Designing a minibinder against an ArnR1-like protein

The target is an ArnR1-like winged helix-turn-helix domain-containing protein from Methanomicrobia.

Target sequence: MNTEGMPLWKGTLDIPPKIGDDTKKMKRGVSTRSRWEIIQDILDVIVTTENRAKKTRIMKMAYLDWKNFQRHFGFLIDSGFIVEIDDPSEGTVYGLTRRGKELRSKLKDLELVVSV

Starting binder: DEESEETRKERRKLFLKAIKDLISIAGIVDKEMFEFLKKKIEENFPPEERKILYKKLEEFFKA

The predicted pose of the binder on its target:
Amino acid sequence: MNTEGMPLWKGTLDIPPKIGDDTKKMKRGVSTRSRWEIIQDILDVIVTTENRAKKTRIMKMAYLDWKNFQRHFGFLIDSGFIVEIDDPSEGTVYGLTRRGKELRSKLKDLELVVSV
Amino acid sequence: DEESEETRKERRKLFLKAIKDLISIAGIVDKEMFEFLKKKIEENFPPEERKILYKKLEEFFKA
């Protein structure tokens, strides 16, 4: 049962493969991004993949482990910033909604206003 | 760096508008959003402008 009240992203989805990667566990500074920096990264990945991104690609390119990814991705879906798209040819992909594009735009505006 | 006072005021206005719009779209006014925005002020504005900006930020989060 995957109603709106249940934020589910469990597709294939179990635990994403760790990218081989004990080599990264010593990088504690990488895991200190704030929630809103992580959100900005997730939104950017989706836009740069033509607004049709596979879930595992988003997690990989935003440098998230599955626990943090599930938390933030679930928030973005539940809040209406990201939508799941079932494409007959591409399978399940994700895109920003209008509200998601506005969220990203406002995050970008903060950067652009101070870019002198 | 040789911007007029009016130009600097306009930039502060635009920045505060962007914050207000962000808060409205995000729908969340929490500690993490506050700290994120406070950090943006610290990274991007000279010290003499920060007090005014912090005051206005606090007003957004207390309303």
């Amino acid at each position: 049962m995957n109603t709106e009240g249940m934020p589910l992203w469990k597709g294939t989805l179990d635990i994403p493969p760790k990218i081989g990667d004990d080599t990264k566990k010593m990088k504690r500074g990488v895991s200190t991004r704030s929630r809103w920096e992580i959100i900005q990264d997730i939104l950017d990945v989706i836009v740069t993949t033509e607004n049709r991104a596979k879930k595992t690609r988003i997690m990989k390119m935003a440098y998230l482990d599955w626990k943090n990814f599930q938390r933030h991705f679930g928030f973005l879906i539940d809040s209406g910033f990201i939508v799941e798209i079932d494409d007959p040819s591409e399978g399940t992909v994700y895109g920003l909604t209008r509200r998601g594009k506005e969220l990203r735009s406002k995050l970008k505006d903060l950067e652009l206003v101070v870019s002198v | 760096d040789e911007e007029s006072e009016e130009t600097r005021k306009e930039r502060r206005k635009l920045f505060l508008k962007a914050i207000k719009d962000l808060i409205s779209i995000a729908g969340i006014v929490d500690k993490e959003m506050f700290e994120f925005l406070k950090k943006k002020i610290e990274e991007n504005f000279p010290p003499e402008e920060r007090k005014i900006l912090y005051k206005k930020l606090e007003e957004f989060f207390k309303a």

All structures and binding changes here are computed predictions rather than measurements.

1. Does A18R, replacing a helix 1 alanine that rests on target Asp109 and Leu110, improve binding? Yes, a large improvement is predicted, and this design becomes the parent, the base for further swaps. Binder Arg18 hydrogen-bonds to the backbone of target Asp109, and binder Asn44 to that of Leu110. These bonds probably outweigh the losses, which include binder Asp21's salt bridge to target Lys106.

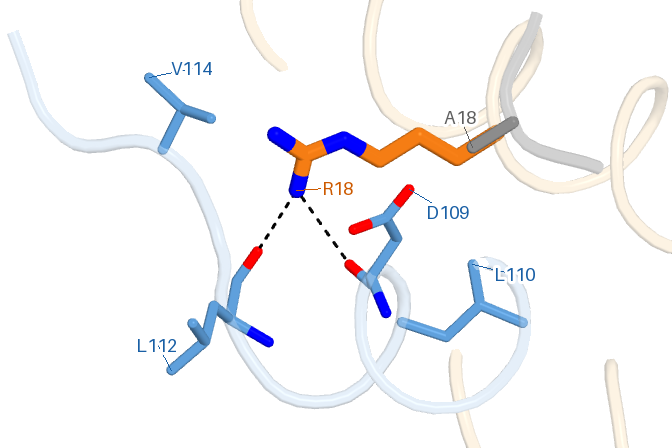
A18R, with the old side chain gray, the new one orange, and target Asp109, Leu110, Leu112 and Val114 blue. Here and below, any dashes link polar atoms that lie close in one sampled model; only those that persist from model to model count as bonds in the text.

2. Binder Met33 touches target Trp36, and binder Lys40 touches Leu110; does M33K/K40R bind better? No, it is predicted to bind far worse. Lys33 still meets Trp36, while Arg40 bonds with target Glu37 and Gln40 but approaches the positive Arg28. Charge repulsion or a partly buried lysine could be responsible.

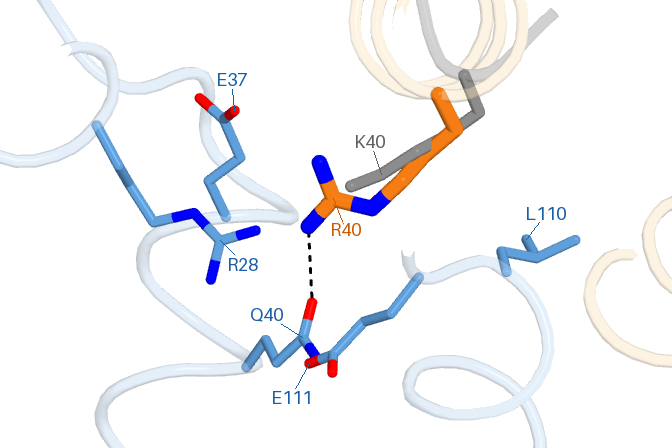
K40R with target Arg28, Glu37 and Gln40.

3. Which way does I28E/F36I shift affinity, given that binder Ile28 contacts target Trp36 and Phe75, and binder Phe36 contacts Trp36, Glu37 and Leu107? Sharply downward, by prediction. The binder cannot be placed reliably, so its new contacts are unknown. Adding charge and removing a ring may both spoil hydrophobic packing.

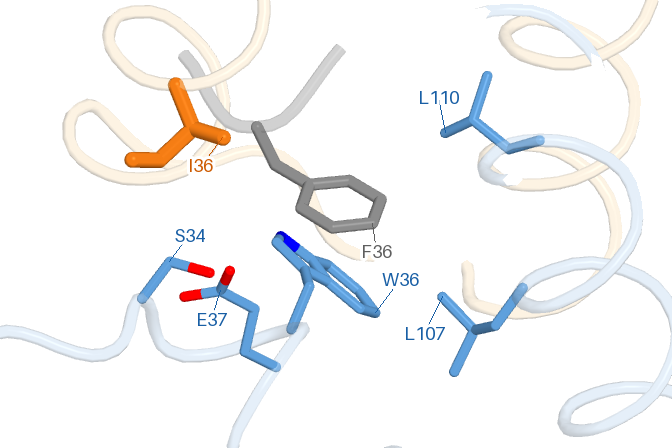
F36I with target Trp36, Glu37 and Leu107.

4. Binder Asp30 and Glu32 both form salt bridges with target Arg35; how does D30E/E32F affect the favourability of binding? Predicted favourability falls steeply. Glu30 keeps its bridge, but Phe32 merely lies against the arginine, and both backbone bonds gained in design 1 disappear. These lost polar contacts are a plausible cause.

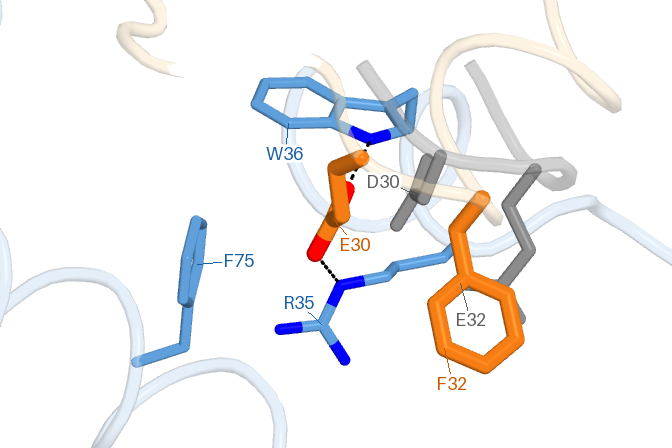
D30E/E32F with target Arg35, Trp36 and Phe75.

5. What does A26S/E32R do to recognition, when binder Ala26 sits against target Trp36 and binder Glu32 pairs with Arg35? Modelled recognition suffers greatly, and no dependable arrangement emerges. Arg32 might repel Arg35, and a polar serine might suit the tryptophan poorly.

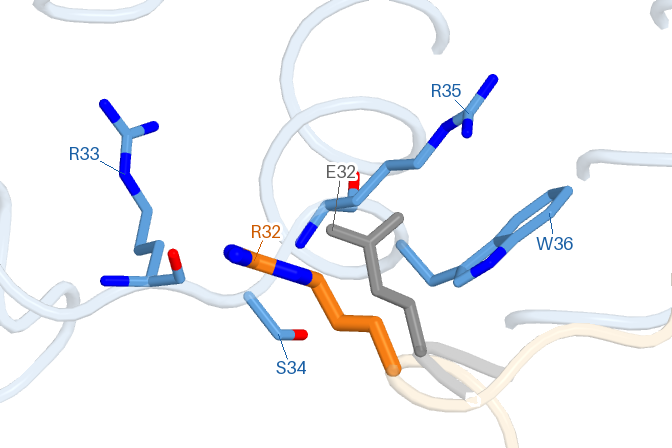
E32R, overlaid on the parent's pose, with target Arg33, Arg35 and Trp36.

6. Is N44L an improvement, where binder Asn44 bonds to the backbone of target Leu110 and touches Val113? No, a regression is predicted. Leu44 only grazes both residues. Its side chain cannot donate a hydrogen bond, which likely matters beside exposed backbone.

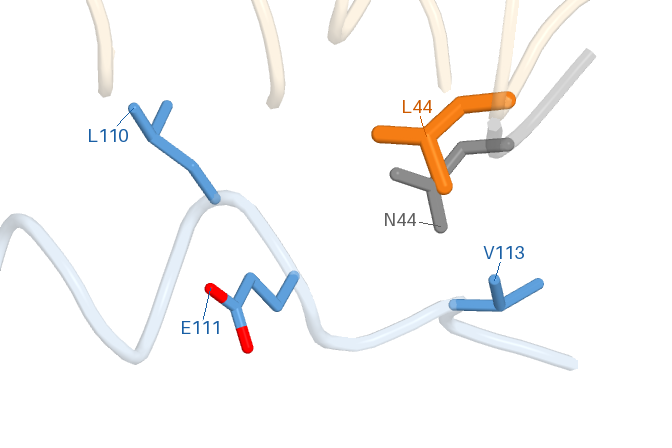
N44L with target Leu110, Glu111 and Val113.

7. Binder Ile28 lies against target Trp36 and Phe75, while binder Leu37 just brushes Leu110; does I28K/L37F help? No, computed binding is much weaker. Phe37 settles onto Leu110, but Lys28 finds no lasting partner, and the backbone bonds from binder Arg18 and Asn44 vanish. As in design 3, a charge at position 28 may be a poor match for the aromatic patch.

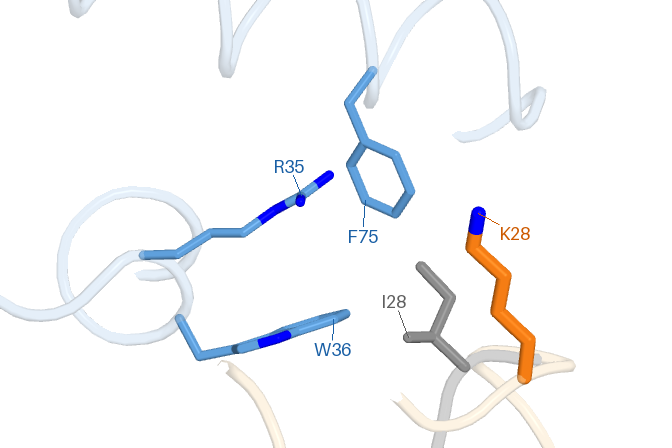
I28K with target Arg35, Trp36 and Phe75.

8. In which direction does E2P/L22F move affinity, with binder Glu2 making no stable target contact and Leu22 touching target Lys106 and Leu107? Upward; predicted affinity rises, and this becomes the parent. Pro2 stays off the target, while Phe22 reaches target Trp36, Leu103, Leu107 and Leu110. The larger ring probably fills this hydrophobic site better, although neither swap is tested alone.

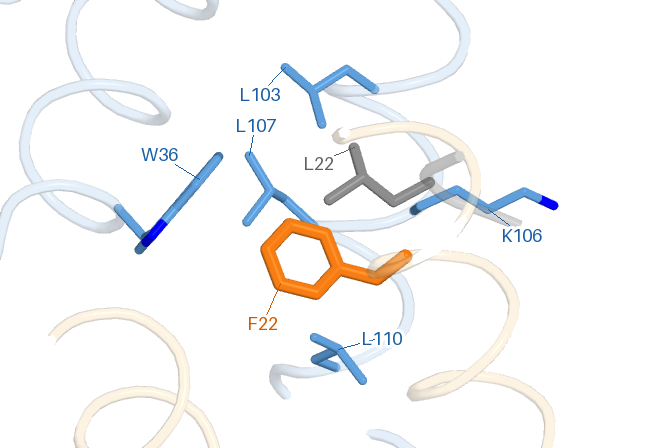
L22F with target Trp36, Leu103, Leu107 and Leu110.

9. How does L14I/K31E affect the favourability of binding, when binder Leu14 touches target Val114 and binder Lys31 has no regular partner? It is essentially unaffected in the prediction, so the parent stays. Ile14 keeps the valine contact and Glu31 remains unengaged, suggesting that both swaps are tolerated.

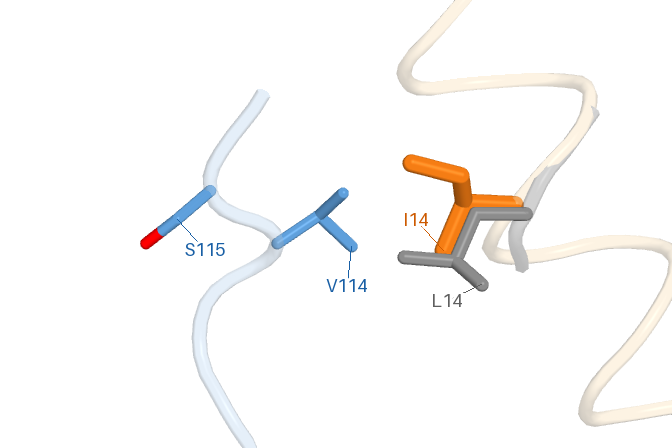
L14I with target Val114 and Ser115.

10. Binder Asn44 now bonds to the backbone of target Leu110 and Val113, and binder Ala63 has no settled contact; what does N44K/A63Q do to recognition? Predicted recognition improves, and both swaps join the parent. Lys44 bonds to the backbone of target Glu111 and Leu112 and leans on Val114, while binder Arg18 adds a backbone bond to Val113. Gln63 remains free, so lysine's longer reach is the likelier, though unisolated, explanation.

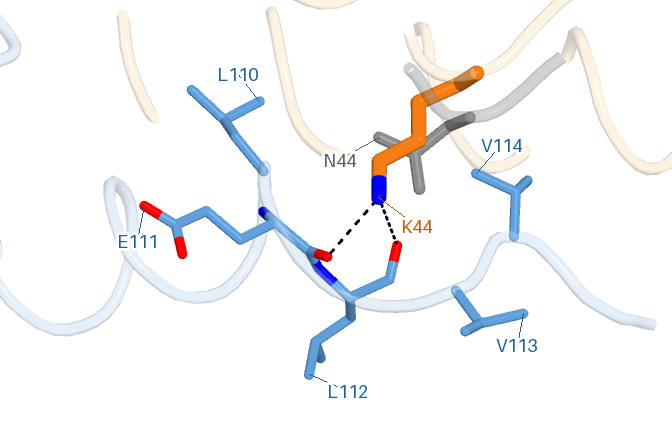
N44K with target Glu111, Leu112 and Val114.

11. Does D30E/K39D improve on the parent, whose Asp30 and Lys39 form salt bridges with target Arg35 and Glu37 respectively? No; predicted binding is about the same, and the parent stays. Glu30 keeps its bridge and adds a hydrogen bond to target Trp36, while Asp39 loses contact. The gain and loss may cancel, or both may be minor.

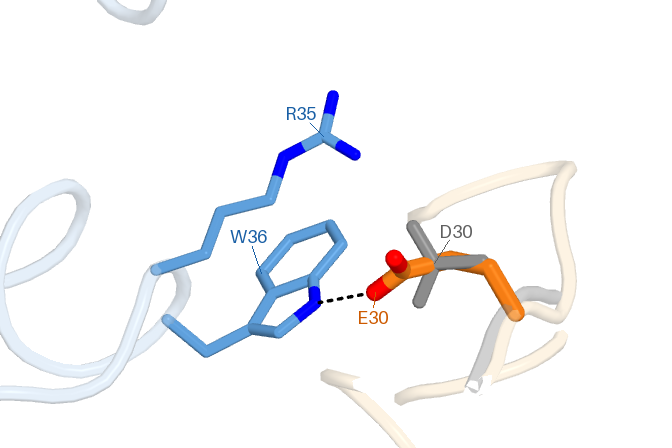
D30E with target Arg35 and Trp36.

12. Binder Glu10 touches target Val116, and binder Leu37 now rests on Leu110; does E10Y/L37N bind better? No, it is expected to bind far worse. The complex is too uncertain to read contacts from, though a polar asparagine could disrupt the hydrophobic packing around helix 2.

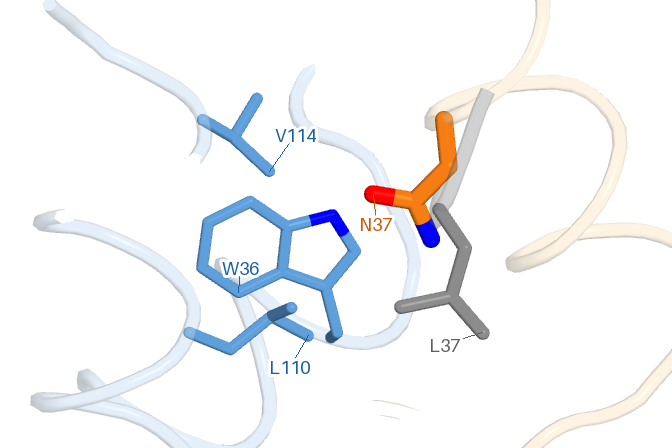
L37N with target Trp36, Leu110 and Val114.

13. Where does F15I/D30E take affinity, given that binder Phe15 covers target Leu110 and Val114 and binder Asp30 pairs with Arg35? Far downward, by prediction. Ile15 scarcely reaches the target, and binder Glu10 and Arg11 lose packing against its terminal valines. Glu30 behaves as in design 11, so suspicion falls on the missing ring.

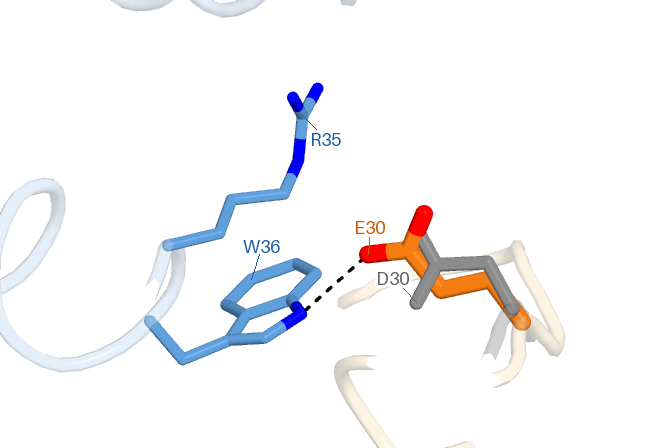
D30E beside target Arg35 and Trp36.

14. How is the favourability of binding affected by I25V, which shortens a helix 1 residue touching target Glu102, Leu103 and Lys106? Computed favourability hardly changes, and the parent is retained. Val25 keeps the same partners, so isoleucine's extra carbon appears dispensable.

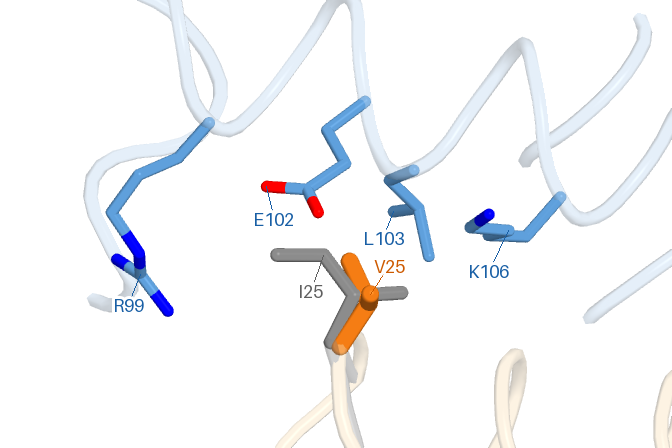
I25V with target Glu102, Leu103 and Lys106.

15. What happens to recognition with F22M/M33A, where both binder residues touch target Trp36 and Phe22 also spans Leu103, Lys106, Leu107 and Leu110? Predicted recognition suffers badly. Met22 retains only Leu107 and Leu110, although Ala33 still meets Trp36. Together, the smaller side chains probably leave the site underfilled.

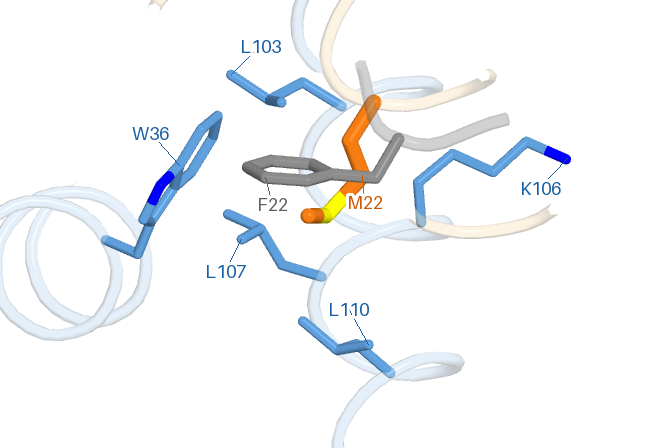
F22M with target Trp36, Leu103, Leu107 and Leu110.

16. Is L14Y/K40M an improvement, with binder Leu14 on target Val114 and binder Lys40 now only skimming Leu110 and Glu111? No, it is a predicted regression. Met40 packs more closely, but Tyr14 shifts to target Val113, and binder Arg11 and Phe15 lose their packing against Val114. The bulky tyrosine may displace the target's tail.

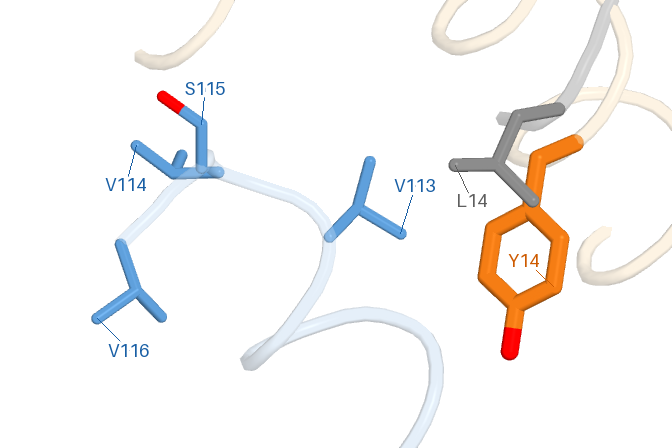
L14Y with target Val113, Val114 and Val116.

17. Does L14I/M33R, changing binder residues that touch target Val114 and Trp36 respectively, strengthen binding? No, predicted binding is far worse, with no trustworthy placement of the binder. L14I appears tolerated in design 9, so a charge beside Trp36 is the likelier problem, echoing design 2.

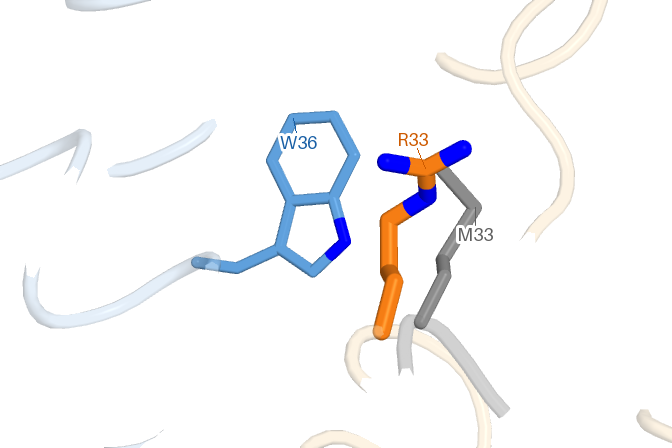
M33R, overlaid on the parent's pose, with target Trp36.

18. Which way does S4T/E10R shift affinity, when binder Ser4 has no consistent contact and Glu10 touches target Val116? Neither way; predicted affinity is about unchanged, and the parent stays. Thr4 remains unengaged and Arg10 still touches Val116, suggesting that the sign of the charge matters little there.

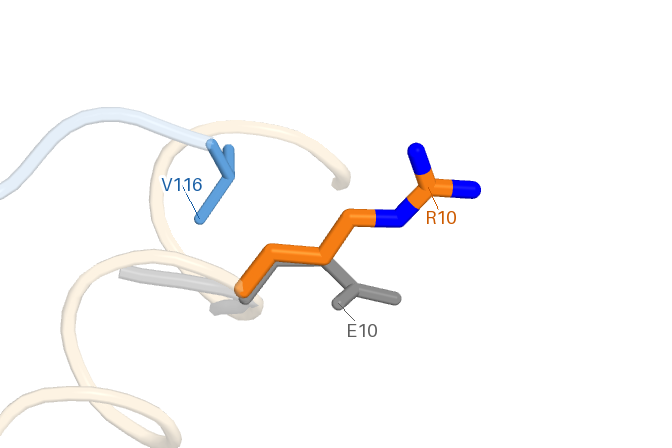
E10R with target Val116.

The best overall is design 10, which carries E2P/A18R/L22F/N44K/A63Q and is predicted to bind far better than the start, with a confidently modelled interface.

Final binder: DPESEETRKERRKLFLKRIKDFISIAGIVDKEMFEFLKKKIEEKFPPEERKILYKKLEEFFKQ

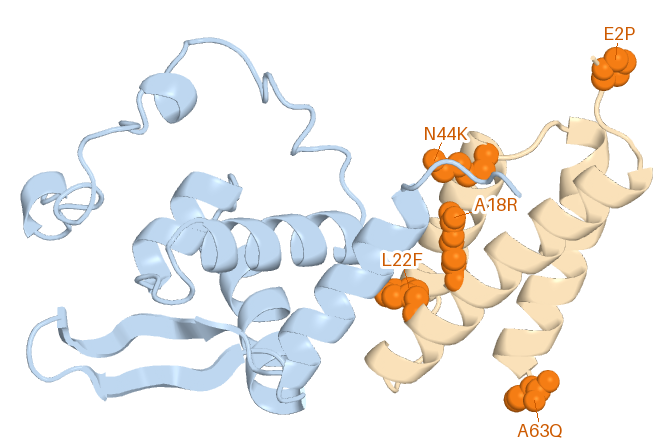
The final complex, with the target pale blue, the binder pale orange and side chains that differ from the start as orange spheres.

The predictions favour a hydrophobic binder face over target Trp36, Phe75, Leu103, Leu107 and Leu110. It uses aromatic rings at binder positions 15, 22 and 36, nonpolar side chains at 26, 28, 33 and 37, and isoleucine or valine at 25. Near the target's C-terminus, they favour long hydrogen-bond donors, binder Arg18 and Lys44, reaching the backbone from Asp109 to Val113, with leucine or isoleucine at binder position 14. Acidic residues at binder positions 30 and 32 suit target Arg35.

The changes to avoid in the binder, mostly inferred from paired swaps, are charge at 28 or 33, a polar residue at 37, loss of the aromatic rings or the acid at 32, extra bulk at 14, and a side chain at 44 that cannot hydrogen-bond.